# Side-chain changes in a minibinder against a TfoX N-terminal domain-containing protein

Here is the target sequence, from a TfoX N-terminal domain-containing protein: MESSEQAVAAFHSVAEIFADQDVVLGKTFGAAALMLNKKAIGCLHGEKMAFKLGRDSARHAEALSLPGATLFDPSGMGRPFKDWVEIPLAEAADWLDFGRAAVQAQQSG

And here is the starting design, a helical minibinder of 81 residues: SKLEKLRKEFKKMLKKVDELELRNFLKNAADPDEKEAIEKMNKEELIQKLWDTFYDEAGGKPEKIKEYMKRSVLFQSLKNQ

This is the structural model for those sequences.
């Protein structure tokens, strides 16, 4: 799924904020991704950014409450990655906050 | 059979996908209890587990398996082949 220039720019803005925390750009799931310690914690899928927040975390529940947010399903089979929440570009003002949550989740183990 | 031919094609295509990508996909799709076992699988075992997953979700129907393959990011990365 292709991403618009707006979505790509917003994604890169988020990635830039975390560069000093060893978050680097990469690719996974066929998509541009935020990588921390060789593991994806976020990615840009079409007009949405997905974040690995942990299915039992408060931040996961908060992300799902946003308009248009859903569990991330890159399989296309109705079998979503339960730890991941996909947030649309319309809610990109929140991408940075949930990117920070994803970094913190990965670091705390 | 059509199913056996599809299974061979499925596995042939996923051999072109990096092992780390296959492992990361399965680790994110699986229950937490399965993550350690997935970490120890070799590439052929990862591909077999993926086939079993697609087969089960499709109810064994080749047309449905093909549909899922077209939608899956694992196979979409191969469009540039």

The site is built largely from loops. One target loop presents Pro74, Ser75, Gly76, Met77, Arg79 and Phe81, with Thr28, Phe29 and Trp84 nearby. The binder meets this surface mainly through helix 2 and helices 4 to 6.

Every structure and binding effect here is computed rather than measured. Each trial starts from the best design so far, which we call the parent, and is compared with it.

## Trial 1: Phe25Tyr + Ala29Phe

We begin on binder helix 2, where Phe25 rests against target Pro74, Ser75 and Phe81, and Ala29 meets that same Phe81. The predicted effect on binding is strongly unfavorable. The variant cannot be placed reliably on the target. An added hydroxyl and a new ring may crowd this patch, but we cannot separate their effects.

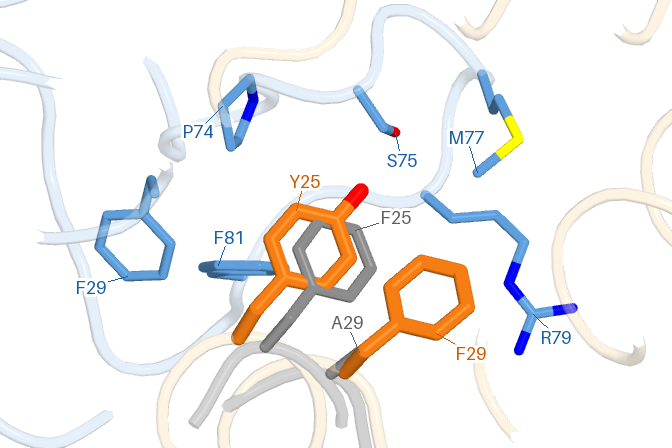
Phe25Tyr + Ala29Phe, with old side chains gray, new ones orange, and target residues, including Pro74, Ser75 and Phe81, blue. In every panel, a dashed line is a polar contact in that particular model; the discussion ignores those that don't recur across predictions.

## Trial 2: Phe25Thr + Arg71Phe

Now the same Phe25 shrinks, while binder Arg71, lying against target Gly76 from helix 5, becomes aromatic. The prediction places this pair far below the parent. No dependable complex emerges. Plausibly, threonine is too short to cover the surface that the ring covers.

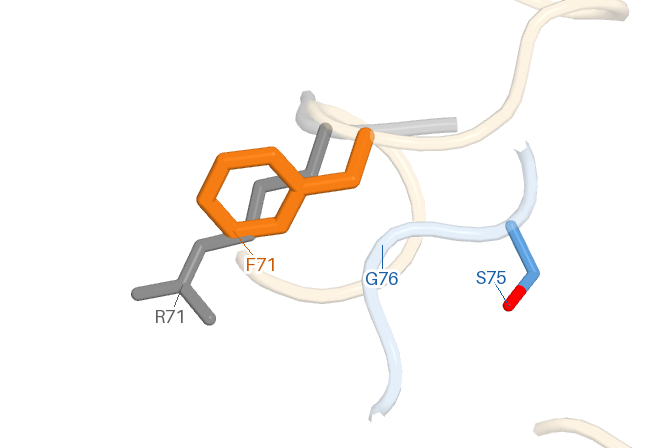
Arg71Phe near target Ser75 and Gly76, with the variant laid onto the parent's pose.

## Trial 3: Phe54Asn + Arg71Tyr

Binder Phe54, on helix 4, touches target Met77, and it changes together with Arg71, the neighbor of target Gly76. Honestly, in the model this looks like a step backward. The pose is uncertain, though a small polar amide would seem a poor partner for methionine.

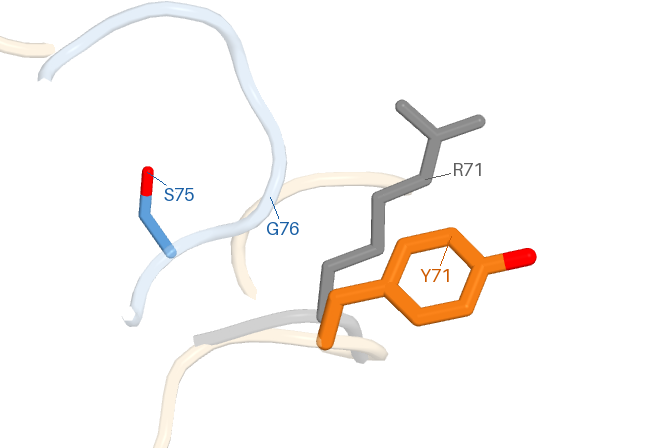
Arg71Tyr beside target Ser75 and Gly76.

## Trial 4: Glu57Tyr + Tyr68Leu

Binder Glu57 on helix 4 and Tyr68 on helix 5 both contact target Met77, and the glutamate also leans on target Arg79 and forms a salt bridge with it. In this variant, predicted recognition is far poorer than in the parent. We have no trustworthy structure, but tyrosine cannot replace that charge pair, which may contribute.

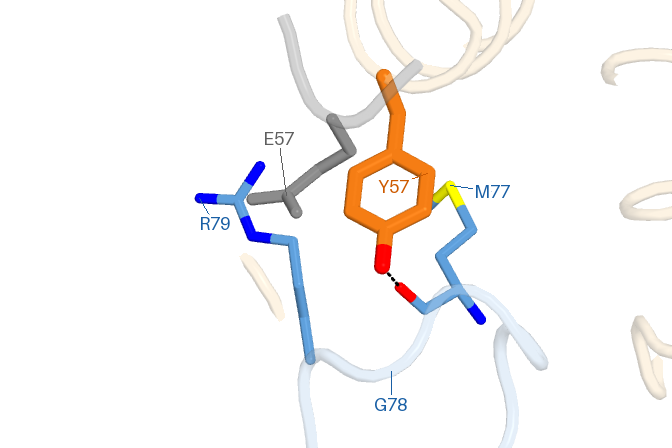
Glu57Tyr with target Met77, Gly78 and Arg79.

## Trial 5: Lys35Glu + Thr53Leu

Binder Lys35, on helix 3, forms a salt bridge with target Asp83, while Thr53, on helix 4, touches target Arg79. The model says these changes strengthen the interface, so both go into the new parent.

Leu53 reaches target Met77 as well as Arg79, whereas Glu35 has no steady partner. Binder Ala29 also gains a backbone hydrogen bond to target Arg79, and binder Pro32 meets target Arg55. Leucine's longer hydrophobic reach is a likely reason, although neither change is tested alone.

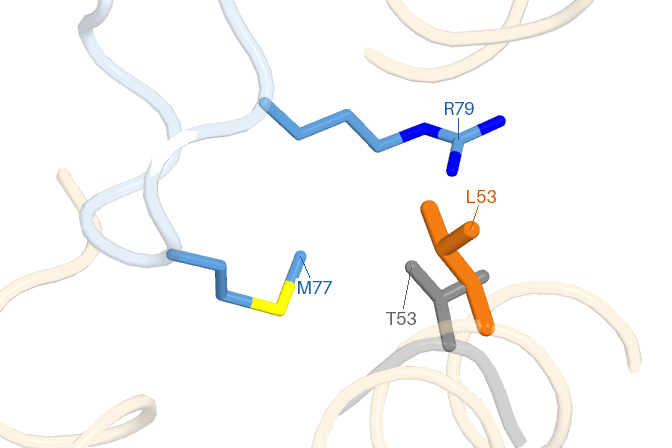
Thr53Leu with target Met77 and Arg79.

## Trial 6: Asn28Asp + Ala29Ile

On helix 2, Asn28 sits against target Phe81 and Trp84 and hydrogen-bonds to the tryptophan. Next door, Ala29 contacts target Arg79 and Phe81. The computed call on binding is unfavorable.

Asp28 keeps target Phe81 but loses Trp84, and Ile29 touches both of alanine's partners without the backbone bond. Binder Leu53 loses its contacts, and binder Glu21 its hydrogen bond to target Thr28. Such distant losses suggest that the whole binder shifts.

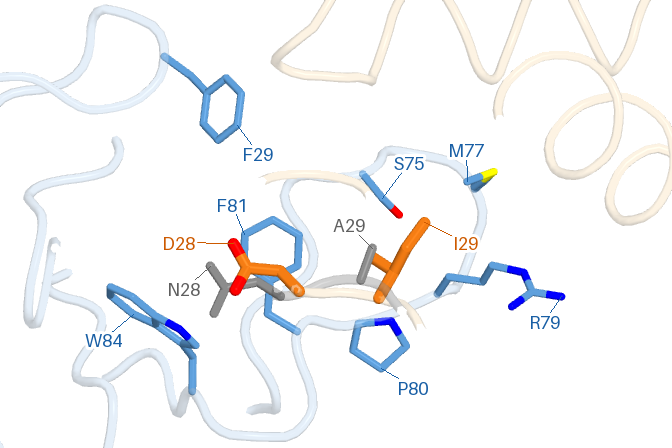
Asn28Asp + Ala29Ile near target Arg79, Phe81 and Trp84.

## Trial 7: Ala30Phe + Tyr68Lys

Ala30, in a binder loop, only grazes target Arg55 and Arg79, while Tyr68 lies against target Met77. Modelling ranks the pair far below the parent. It yields no convincing pose. One possible cause is the charge that lysine brings to the hydrophobic patch around that methionine.

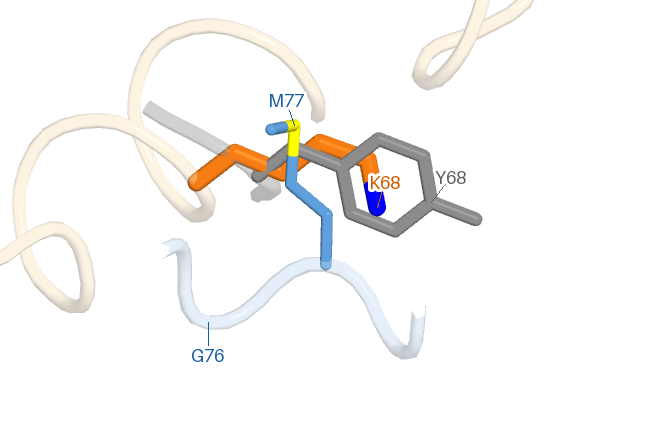
Tyr68Lys beside target Gly76 and Met77.

## Trial 8: Asn24Ser + Tyr68Val

Here Tyr68 becomes a smaller hydrophobic residue, and Asn24, which brushes target Thr28 and Phe29 from helix 2, is shortened. As predicted, the variant looks like a loss.

Val68 still reaches target Met77, and Ser24 has no lasting contact. Binder Phe25 gains packing, but hydrogen bonds to target Thr28 and Trp84 disappear, so helix 2 may be seated less well.

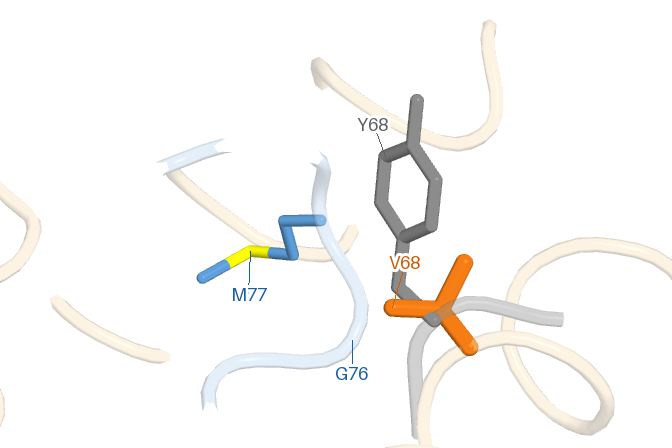
Tyr68Val beside target Gly76 and Met77.

## Trial 9: Lys27His + Asn28Thr

Binder Lys27, on helix 2, sits near the like charge of target Lys39, and Asn28 holds its hydrogen bond to target Trp84. Recognition is expected to be much poorer than in the parent. With no reliable pose, we can only suspect that threonine fails to reproduce the amide's reach.

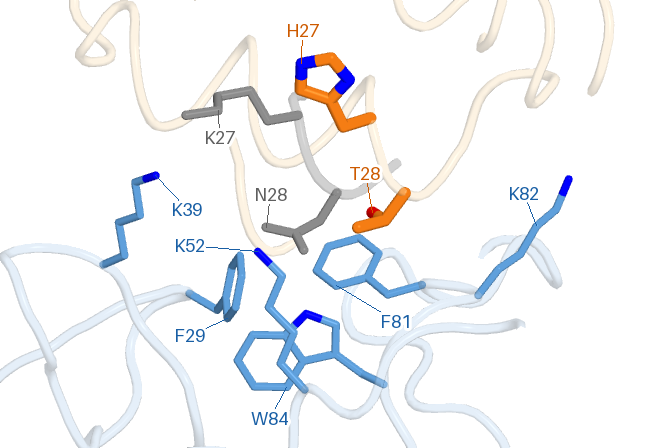
Lys27His + Asn28Thr near target Lys39, Phe81 and Trp84.

## Trial 10: Leu53Gln + Glu57Val

Both of these helix 4 residues engage target Met77 and Arg79, with Glu57 supplying the salt bridge. The model says the changes weaken the interface.

Gln53 keeps only target Arg79, and Val57 only target Met77. The backbone bond from binder Ala29 goes too. A new salt bridge from binder Asp31 to target Lys82 apparently cannot make up for the looser hold on the arginine.

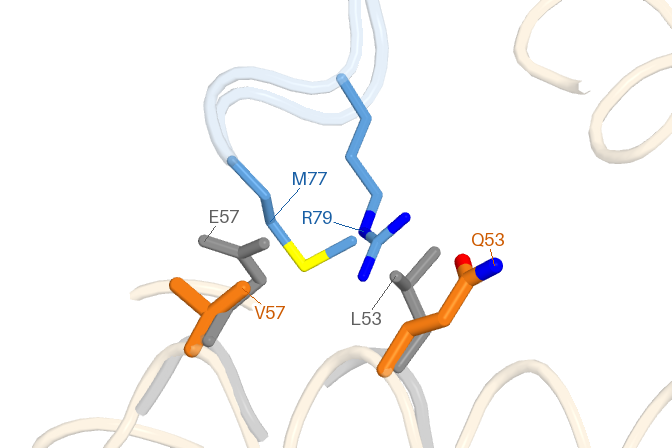
Leu53Gln + Glu57Val at target Met77 and Arg79, with the parent laid onto the new pose.

## Trial 11: Ser72Tyr + Val73Tyr

Binder loop residue Ser72 skims target Pro74, Ser75 and Gly76. Val73, on helix 6, nestles against target Phe29 and Pro74 and shares a backbone hydrogen bond with the proline. The predicted verdict on binding is very unfavorable. The binder finds no clear placement, perhaps because two rings cannot fit where the backbones come so close.

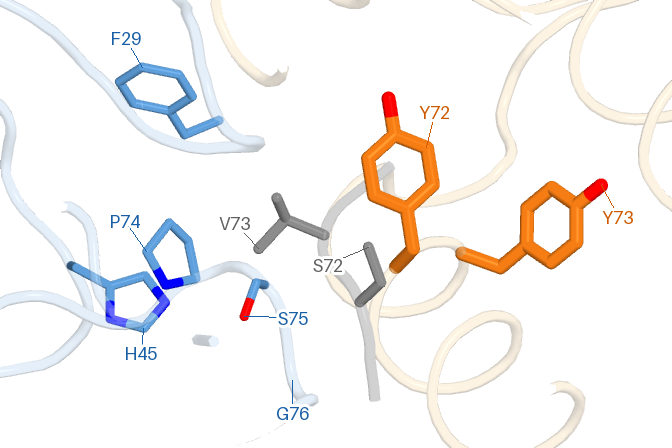
Ser72Tyr + Val73Tyr near target Phe29, Pro74 and Ser75, laid onto the parent's pose.

## Trial 12: Glu21Gln + Tyr68Asn

Glu21, on helix 2, hydrogen-bonds to target Thr28 and the backbone of target Phe29, while Tyr68 contacts target Met77. The calculation puts this variant far beneath the parent.

Gln21 loses those bonds, and Asn68 still touches the methionine. Either the missing bonds or the missing ring could be responsible. Notice that every variant replacing Tyr68 has fallen back, though always with a second change.

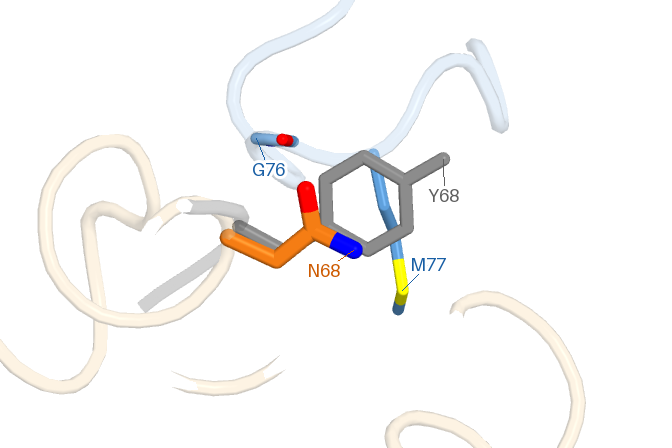
Tyr68Asn beside target Gly76 and Met77.

## Trial 13: Leu53Tyr + Ser72Trp

Binder Leu53 lies across target Met77 and Arg79, and binder Ser72 lightly touches the same loop around Ser75. Frankly, the modelled variant looks like a long step backward. Its position is unresolved. As in trial 11, a ring at position 72 may be too bulky.

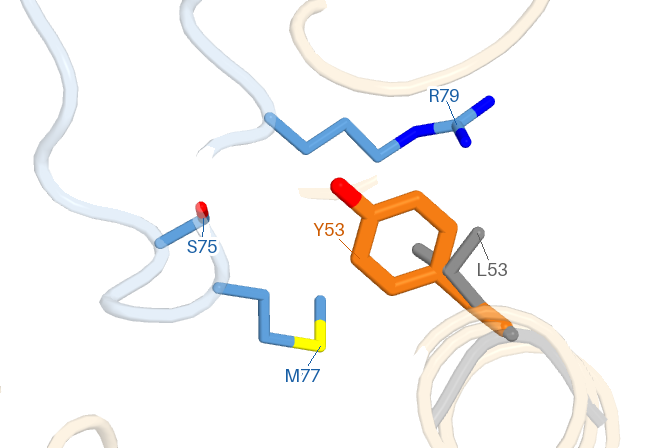
Leu53Tyr near target Met77 and Arg79, laid onto the parent's pose.

## Trial 14: Phe25Leu + Arg71Met

In this parent, binder Phe25 contacts target Ser75 and Phe81, and binder Arg71 contacts target Gly76. Computed recognition is poorer in the variant.

Leu25 keeps those partners and adds target Phe29, but Met71 hardly reaches the glycine. Binder Ser72 gains hydrogen bonds to the target backbone, while binder Asn28 loses its bond to target Trp84 and binder Ala29 leaves target Phe81. The ring may help position helix 2.

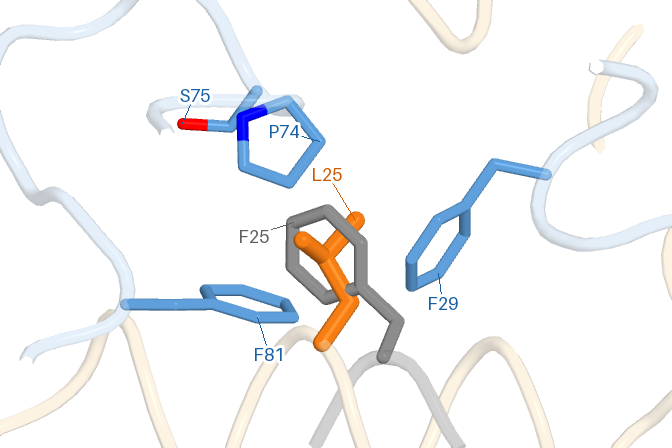
Phe25Leu among target Phe29, Pro74, Ser75 and Phe81.

## Trial 15: Ala30Tyr + Val73Ala

Binder Ala30 sits at the fringe, by target Arg55 and Arg79, and binder Val73 is tucked against target Phe29 and Pro74. The model says this pair greatly strengthens the interface, and both changes carry forward.

Local contacts do not explain it: Tyr30 remains marginal, and Ala73 keeps valine's partners and backbone bond. Elsewhere, binder Leu20 meets target Lys38, and binder Asn24 hydrogen-bonds to the backbones of target Lys38 and Ala40, although the bond to target Thr28 is lost. Perhaps the smaller alanine lets the binder settle differently, but neither change is isolated.

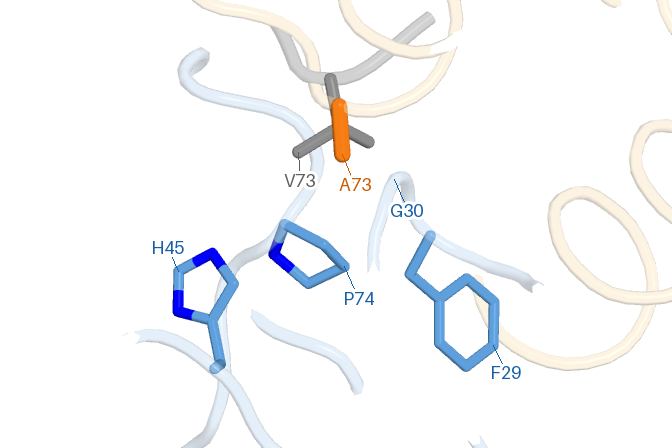
Val73Ala with target Phe29, Gly30, His45 and Pro74.

## Trial 16: Ala29Tyr + Asp31Ile

Binder Ala29 still contacts target Arg79 and Phe81, and in the following loop Asp31 now forms a salt bridge with target Arg55. The predicted effect on binding is heavily unfavorable. No credible complex results. Isoleucine removes the charge, and position 29 may again lack room for a larger residue.

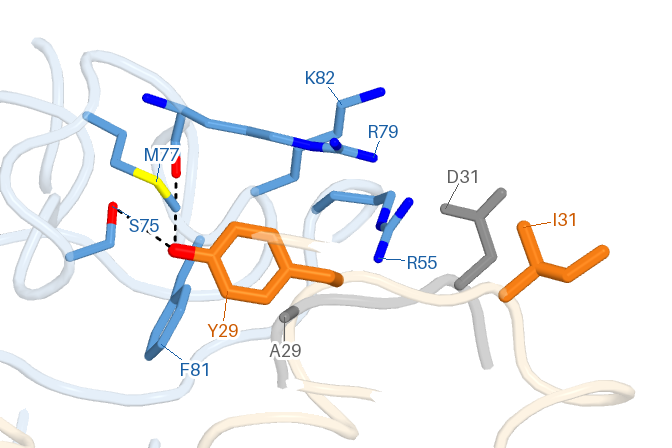
Ala29Tyr + Asp31Ile near target Arg55, Arg79 and Phe81.

## Trial 17: Lys27Ile + Ser72Asn

Binder Lys27 faces target Lys39, and binder Ser72 makes only glancing contact with target Pro74 and Ser75. The prediction places the pair far above the parent, so both are kept.

Ile27 rests on target Lys39, which now forms salt bridges with binder Glu35 and Glu39. Asn72 lies against target Ser75 and hydrogen-bonds to its backbone. Binder Phe25 lets go of target Phe29, and binder Leu53 of target Met77. Removing a repelling charge probably lets the glutamates engage, though the asparagine may share the credit.

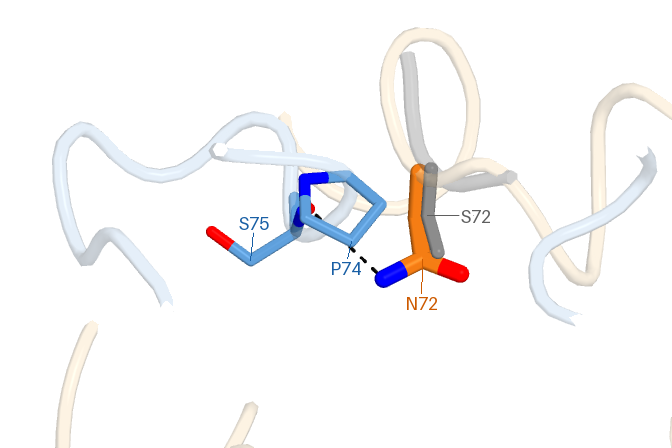
Ser72Asn beside target Pro74 and Ser75.

## Lys27Ile + Ala30Tyr + Lys35Glu + Thr53Leu + Ser72Asn + Val73Ala

The best design combines trials 5, 15 and 17, and its predicted binding is far better than that of the start, with a confidently modelled interface.

Here is its sequence: SKLEKLRKEFKKMLKKVDELELRNFLINAYDPDEEEAIEKMNKEELIQKLWDLFYDEAGGKPEKIKEYMKRNALFQSLKNQ

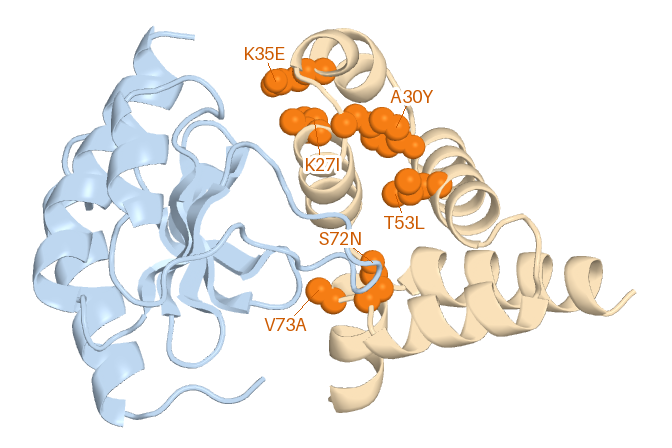
The whole final complex, with the target pale blue, the binder pale orange, and side chains that differ from the start as orange spheres.

So what does this target want? On binder helix 2, the predictions favor phenylalanine at 25 against target Pro74, Ser75 and Phe81, asparagine at 28 bonding to target Lys52 and Trp84, and a small alanine at 29. Asparagine at 24 reaches the target backbone, while binder Leu20 and Glu21 extend the contact onto the target's strands.

Around target Met77, they favor aromatic residues at binder positions 54 and 68. Beside target Pro74 and Ser75, they favor a compact polar residue at 72 and a small one at 73, whose backbone makes the hydrogen bond.

The target's positive side chains appear best met by acids for their tips and nonpolar residues alongside. Binder Glu57 and Leu53 serve target Arg79, binder Asp31 and Pro32 serve target Arg55, and binder Glu35, Glu39 and Ile27 serve target Lys39.

In the binder, the predictions disfavor bulk at 29, rings at 72 or 73, a positive charge at 27, and loss of the rings at 25, 54 and 68 or the acids at 31 and 57. Because every trial pairs two changes, each single-position preference remains an inference.